# Reading a nanobody interface with RsfS

The target is RsfS, a bacterial ribosomal silencing factor that keeps the two ribosomal subunits from joining. The site considered here spans strands, loops and a helical stretch, with aromatic, aliphatic and charged side chains.

Target sequence: MTQIHDPVRLTPQELARLAAETAADAMATDIQVLDLTRFTPFFDLFVVCTADNTRQLRALVTHLSEALDEAGATQLRVEGEPETGWVILDYGSVVIHLFTPDQRSYYRLEEHWASAPRVLVIQ

Starting nanobody sequence: EVQLVESGGGLVQPGRSLTLSCAASGSIFIFDIMGWYRQAPGKQRELVAAIYILRSLYADSVKGRFTISRDNAKNSIYLQMNSLRPEDTALYYCARFGPDDSDVAYWGQGTQVTVSS

Backbone model:
């Protein structure tokens, strides 16, 4: 148990939904929120989004980081660089995966977690 | 099919360092838990360290001395072992967990680490 999760004002579900809606408002596509609670003890929810290109991906990282900070979420770390086409924003129980289309297809995210419930989907 | 190939084992003096490598082939492991296990003679195989995306776990006996890391471009994980002690002597195995993260699905053949004067 980490102390970081205890001070978060939003529940993991509320945080994931805000992230998904913020990403949609920023023109991200193919947005899914995956419930991993039955699959791993490390995370509760993944939010997965697609940005059209690395420039949009960079803008999306900034927009999400700012919006979630204003909502009181604590960003633990950012992994990856926008120019690689895959960036991860770590909020503890919620982890946000941002992909360009080619990287999303290459890693086959949907196949890997095909059995995890999708609690929110935004096309 | 997934294959795991460990390297970097050897004989070292106490207090020295060693880096183990594990190269995975056959499929991309980025979304799987990967880990290092070890087995000393006459003992059960035990988890040393595990890594999943942004998270790392360590056995208490190695915490602060060992560091697990990954290189996604090389499809590899590493174990940096510092301040080695004779009790770290063991056969070290790379492990890849299955899709449900409950059991190790793939083992490497192991690389021997021996710490002695």

All structures and outcomes here are computed from models of the interface, not measured. Every mutation is in the binder, and numbering runs sequentially along each chain instead of following an antibody scheme. Each design is compared with the working design, the best so far. Initially that is the starting nanobody, which cannot be placed reliably on RsfS.

## The binder's three loops

What do F31L, Y52F and G98P, one in each CDR, do together?

Prediction: The design ranks about the same as the start. Neither has a dependable position on the target, so there are no contacts to compare. The mutations are dropped.

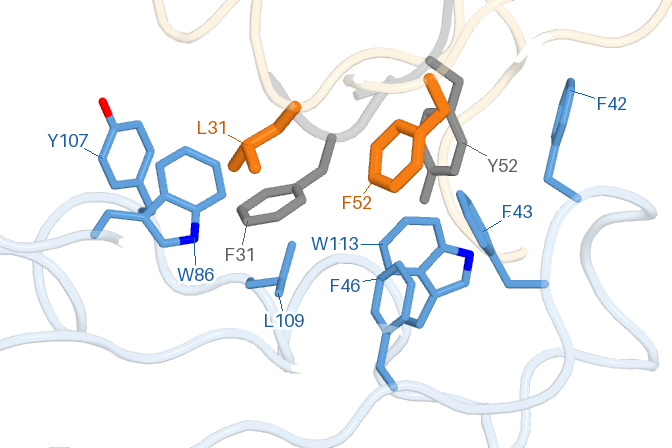
F31L and Y52F near target Phe42, Phe43, Tyr107 and Trp113, with old side chains gray, new ones orange and target residues blue. In every panel, a dashed line is a polar contact in that particular model; the discussion ignores those that don't recur across predictions.

How do I28F and I30W in CDR1 fare with D100M in CDR3?

Prediction: There is no clear predicted gain or loss. Two added aromatics and one less charge leave the binder's placement unresolved, and the start remains the working design.

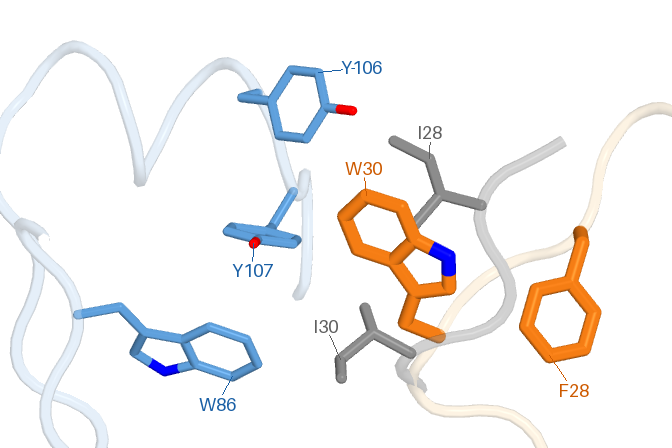
I30W and I28F near target Trp86, Tyr106 and Tyr107.

What does Y52F in CDR2 do alone?

Prediction: The ranking barely moves. Binder Phe52, lacking tyrosine's hydroxyl, now rests against target Thr40, Phe42, Phe43 and Trp113. Those contacts bring no clear advantage, so tyrosine stays.

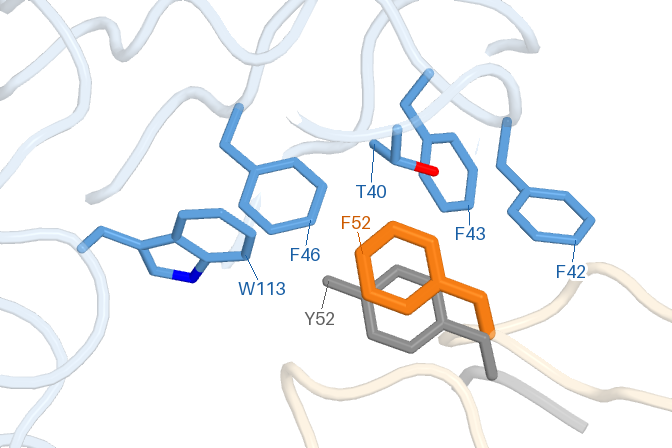
Y52F among target Thr40, Phe42, Phe43 and Trp113.

What follows from I28M in CDR1?

Prediction: Predicted binding is essentially unchanged. Trading a branched side chain for a flexible one still yields no trustworthy complex, and binder Ile28 is retained.

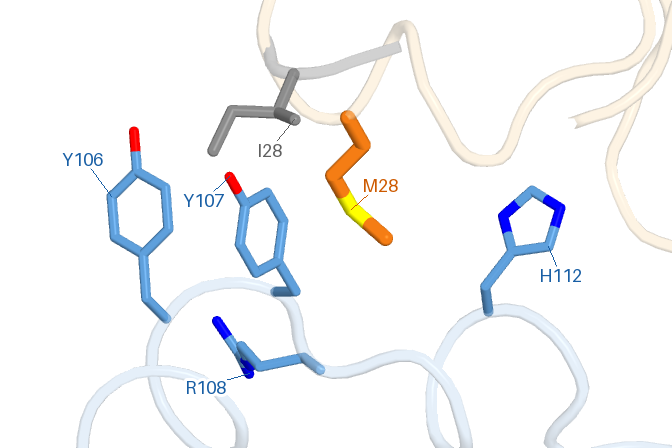
I28M near target Tyr106, Tyr107, Arg108 and His112.

How does F31L in CDR1 fare alone?

Prediction: It is predicted to strengthen binding greatly and enters the working design. The binder now takes a definite position, with its Leu31 against target Tyr107 and Leu109 and its backbone hydrogen-bonded to target His112. Leucine may fit this helical surface better than a rigid phenyl ring. The same mutation gave no gain alongside Y52F and G98P, suggesting that one or both masked it.

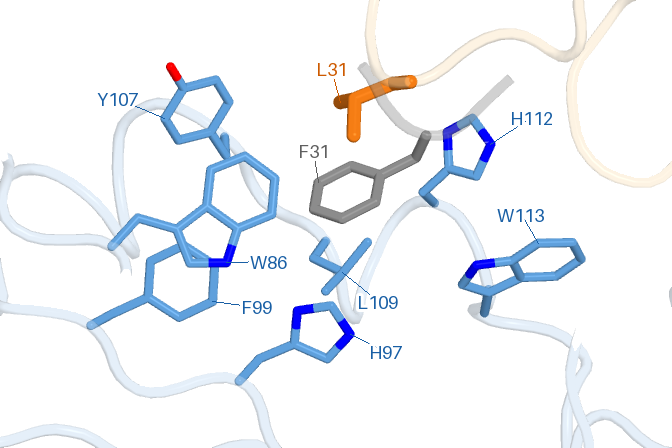
F31L beside target Tyr107, Leu109 and His112.

## CDR1 and CDR2 at the target's strands and loops

What happens when I30L, I51L and R55Y are combined?

Prediction: The design ranks far lower and is set aside. In the working design, binder Ile30 meets target Trp86 and Tyr107, while binder Ile51 only grazes target Phe42. Binder Arg55 lies against target Phe42 and Phe43, hydrogen-bonds to the backbone of target Phe42 and Gly92, and forms a salt bridge with target Asp90. The variant has no reliable placement. Losing arginine's network is a plausible cause, but it is not isolated.

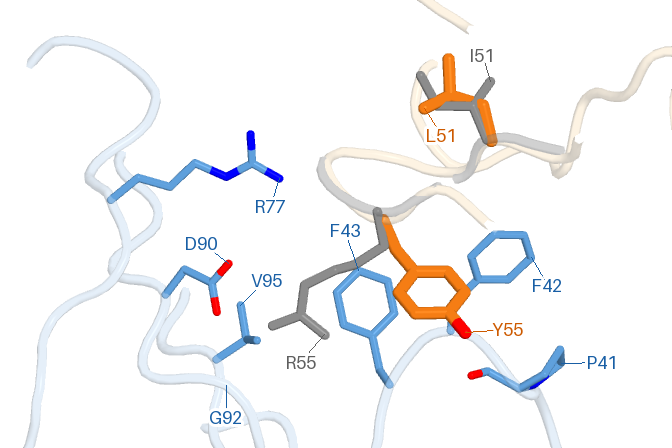
R55Y and I51L laid onto the earlier design's pose, near target Phe42, Asp90 and Gly92.

What is the effect of L54I in CDR2?

Prediction: This is a better predicted binder, and it becomes the working design. Binder Ile54 keeps leucine's contacts with target Phe43, Arg77, Ile88 and Asp90, reaches target Glu79, and hydrogen-bonds through its backbone to target Arg77. Branching nearer the backbone may suit these strands, where even charged side chains offer nonpolar stems.

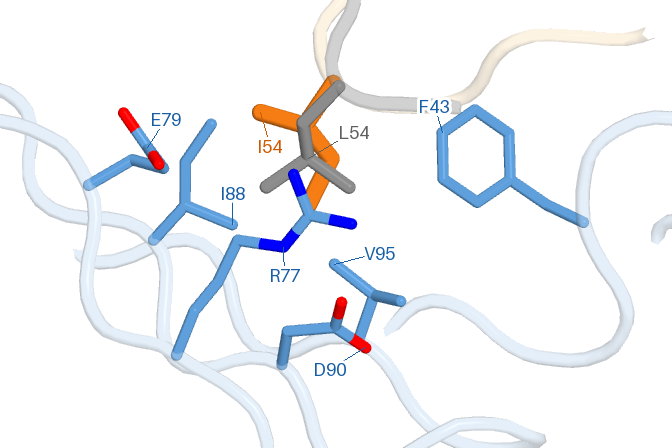
L54I against target Phe43, Arg77, Glu79, Ile88 and Asp90.

What about the neighbouring mutation I53L?

Prediction: It ranks level with the working design and is not kept. Binder Ile53 touches only target Phe43, whereas leucine also reaches target Phe46 and Trp86. Extra hydrophobic contact does not necessarily raise the ranking.

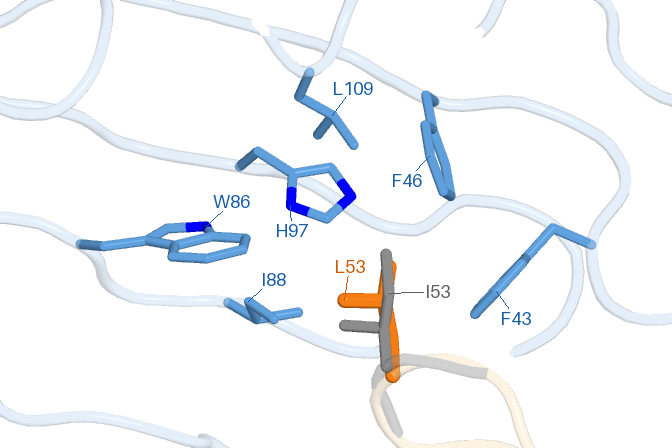
I53L near target Phe43, Phe46 and Trp86.

How does D32P in CDR1 fare?

Prediction: It is predicted to weaken binding, so binder Asp32 stays. Aspartate has no consistent target contact, and proline only brushes target His112. Elsewhere, binder Leu31 gains target Trp86 and binder Asp101 hydrogen-bonds to target His112, but binder Ala50 loses target Phe42. These mixed shifts do not explain the result, though proline may constrain the loop unfavorably.

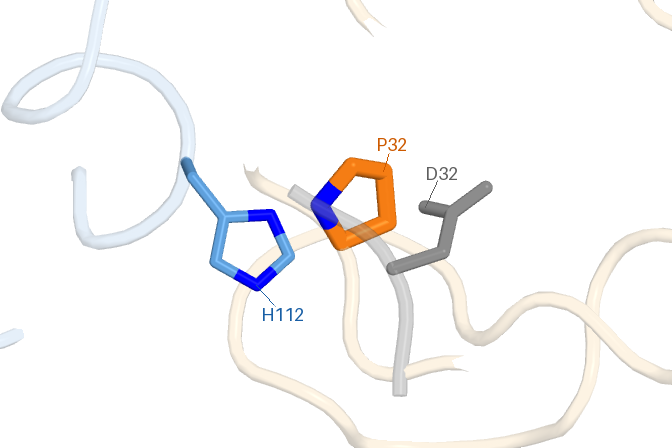
D32P beside target His112.

What does I54W do in CDR2?

Prediction: The result is a predicted loss, and isoleucine stays. Tryptophan keeps the same neighbours, adds target Val95, and hydrogen-bonds to target Asp90, while the backbone bond to target Arg77 disappears. Binder Leu31 also gains contact with target Trp86 and Leu109. The bulky indole may fit awkwardly despite touching more.

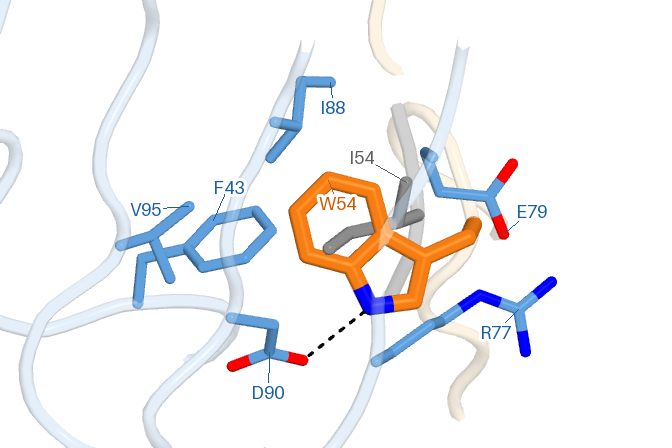
I54W among target Arg77, Glu79, Asp90 and Val95.

What comes of combining I30V, Y52F and R55Y?

Prediction: The combination is predicted to impair binding severely and is discarded. The binder's position becomes uncertain. The mutations shorten binder Ile30, remove the binder Tyr52 hydroxyl where there was a hydrogen bond to target Trp113, and eliminate the charge paired with target Asp90. Their individual costs cannot be separated.

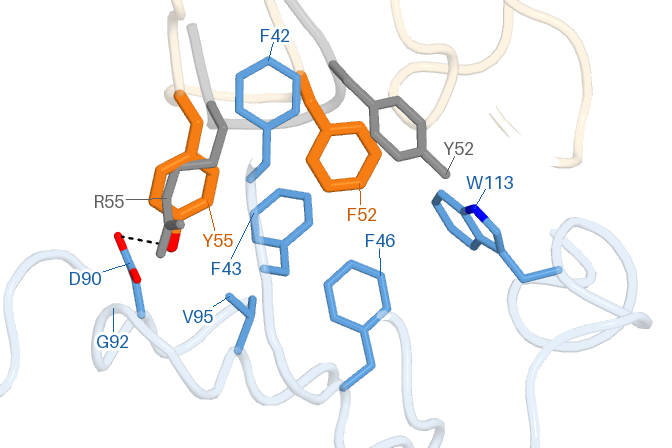
R55Y and Y52F near target Phe42, Phe43, Asp90 and Trp113.

How does I30R in CDR1 compare?

Prediction: Modelled binding holds about steady, and the mutation is not adopted. Arginine lies against target Trp86 and Tyr107 as isoleucine does, perhaps using its aliphatic stem. Binder Leu31 gains target Trp86, while binder Arg55 loses its hydrogen bond to the target Phe42 backbone.

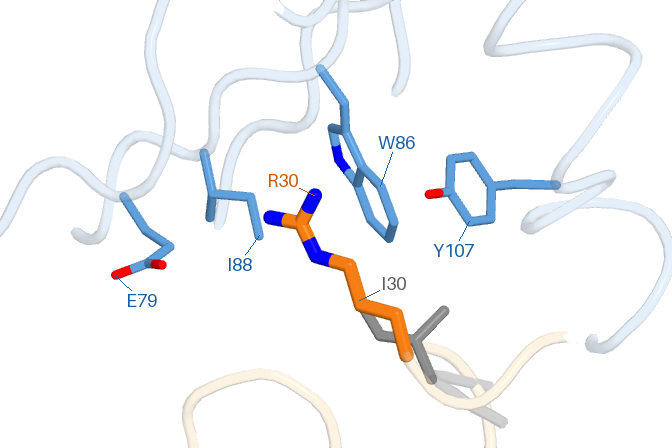
I30R beside target Trp86 and Tyr107.

## CDR3 and CDR2 across the site

What does D101Q do in CDR3?

Prediction: It gives a predicted gain and joins the working design. Binder Asp101 only skims target Phe39, Thr40 and Pro41. Glutamine instead hydrogen-bonds to target His112 and leans on target Trp113, so its longer, neutral side chain may reach more useful partners in this setting.

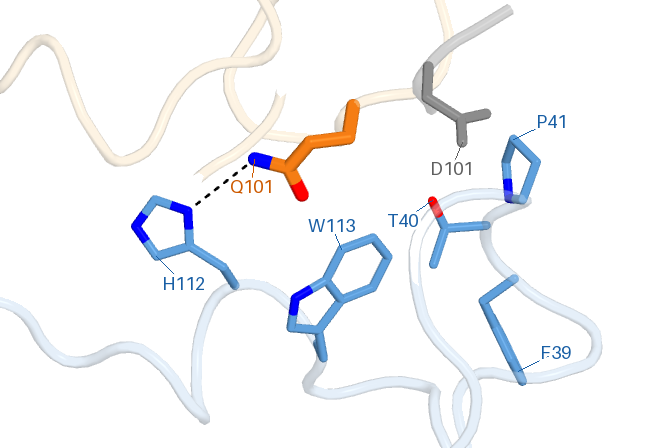
D101Q near target Phe39, Thr40, His112 and Trp113.

How do I51R, I54R and R55Y fare together in CDR2?

Prediction: This is a far poorer predicted binder, and it is dropped. No dependable complex emerges. Arginine at binder position 54 might be repelled by target Arg77, and tyrosine cannot preserve the salt bridge to target Asp90. Charging binder position 51, previously just touching target Phe42, could also contribute.

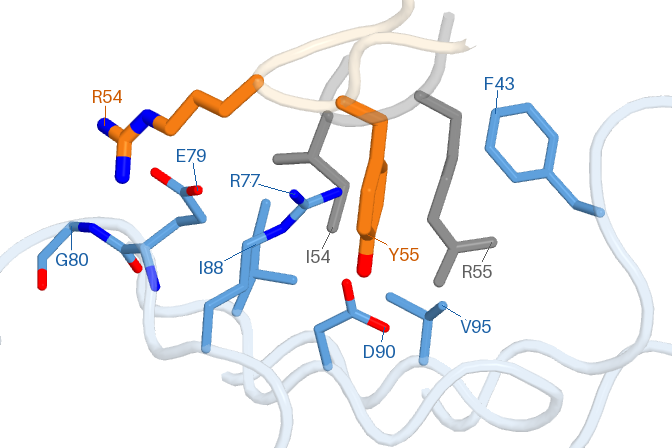
R55Y and I54R near target Phe43, Arg77, Glu79 and Asp90.

What happens with I53L, I54F and Q101D together?

Prediction: The design ranks higher, and all three are carried forward. Binder Leu53 adds target Trp86, and binder Phe54 adds target Val95 to isoleucine's contacts. The restored binder Asp101 hydrogen-bonds to target Thr40 instead of His112 and still touches target Trp113. Binder Ile33 and Asp100 also gain target Trp113, and the latter reaches target Phe39. Since I53L was neutral alone and glutamine previously outranked aspartate, Phe54 is a plausible contributor, but no variant isolates it.

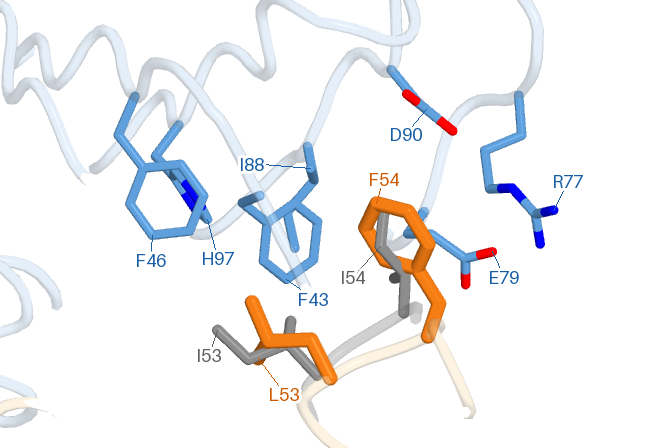
I54F and I53L near target Phe43, Phe46, Arg77 and Ile88.

What is the effect of D101T in CDR3?

Prediction: Expected binding stays about the same, and aspartate is retained. Threonine gives up the contacts with target Thr40 and Trp113, including the hydrogen bond, and only grazes target Phe39, which binder Asp100 no longer touches. Those interactions appear dispensable here.

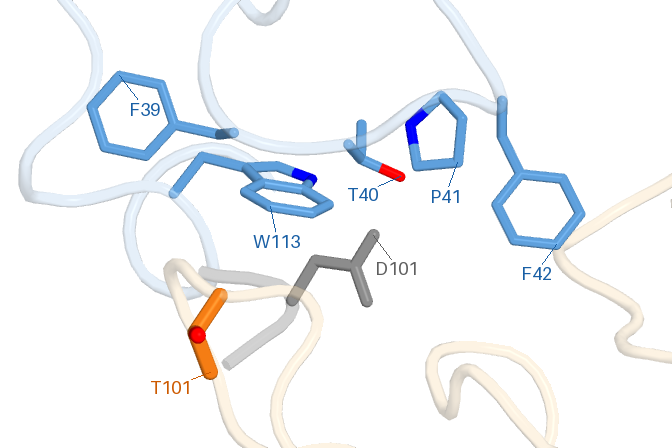
D101T near target Phe39, Thr40 and Trp113.

## The whole interface

The best design carries F31L, I53L and L54F relative to the start. It ranks far higher than the start, and its interface is predicted with confidence.

Final sequence: EVQLVESGGGLVQPGRSLTLSCAASGSIFILDIMGWYRQAPGKQRELVAAIYLFRSLYADSVKGRFTISRDNAKNSIYLQMNSLRPEDTALYYCARFGPDDSDVAYWGQGTQVTVSS

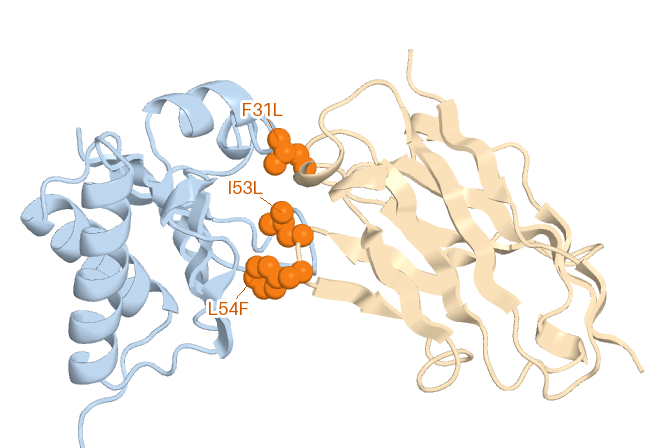
The final complex, with the target pale blue, the binder pale orange and side chains that differ from the start as orange spheres.

The predictions favor hydrophobic cover for the target's aromatic residues. In CDR1, binder Ile28 meets target Tyr106 and Tyr107, while binder Ile30 and Leu31 meet target Trp86 and Tyr107. Leucine over phenylalanine at binder position 31 is the clearest single preference, whereas position 30 tolerates arginine.

In CDR2, binder Tyr52 contacts target Phe42, Phe43 and Trp113, and binder position 53 accepts leucine or isoleucine. Binder position 54 favors isoleucine, or phenylalanine in the final combination, across the strands. Binder Arg55 supplies a positive charge for target Asp90 and hydrogen bonds to the target backbone.

In CDR3, the favored contacts are largely polar. Binder Asp100 hydrogen-bonds to target Ala114 and Ser115, while binder position 101 accepts several polar side chains, depending on context.

The predictions disfavor proline at binder position 32, tryptophan at 54, and every tested combination containing R55Y, although that mutation is never assessed alone.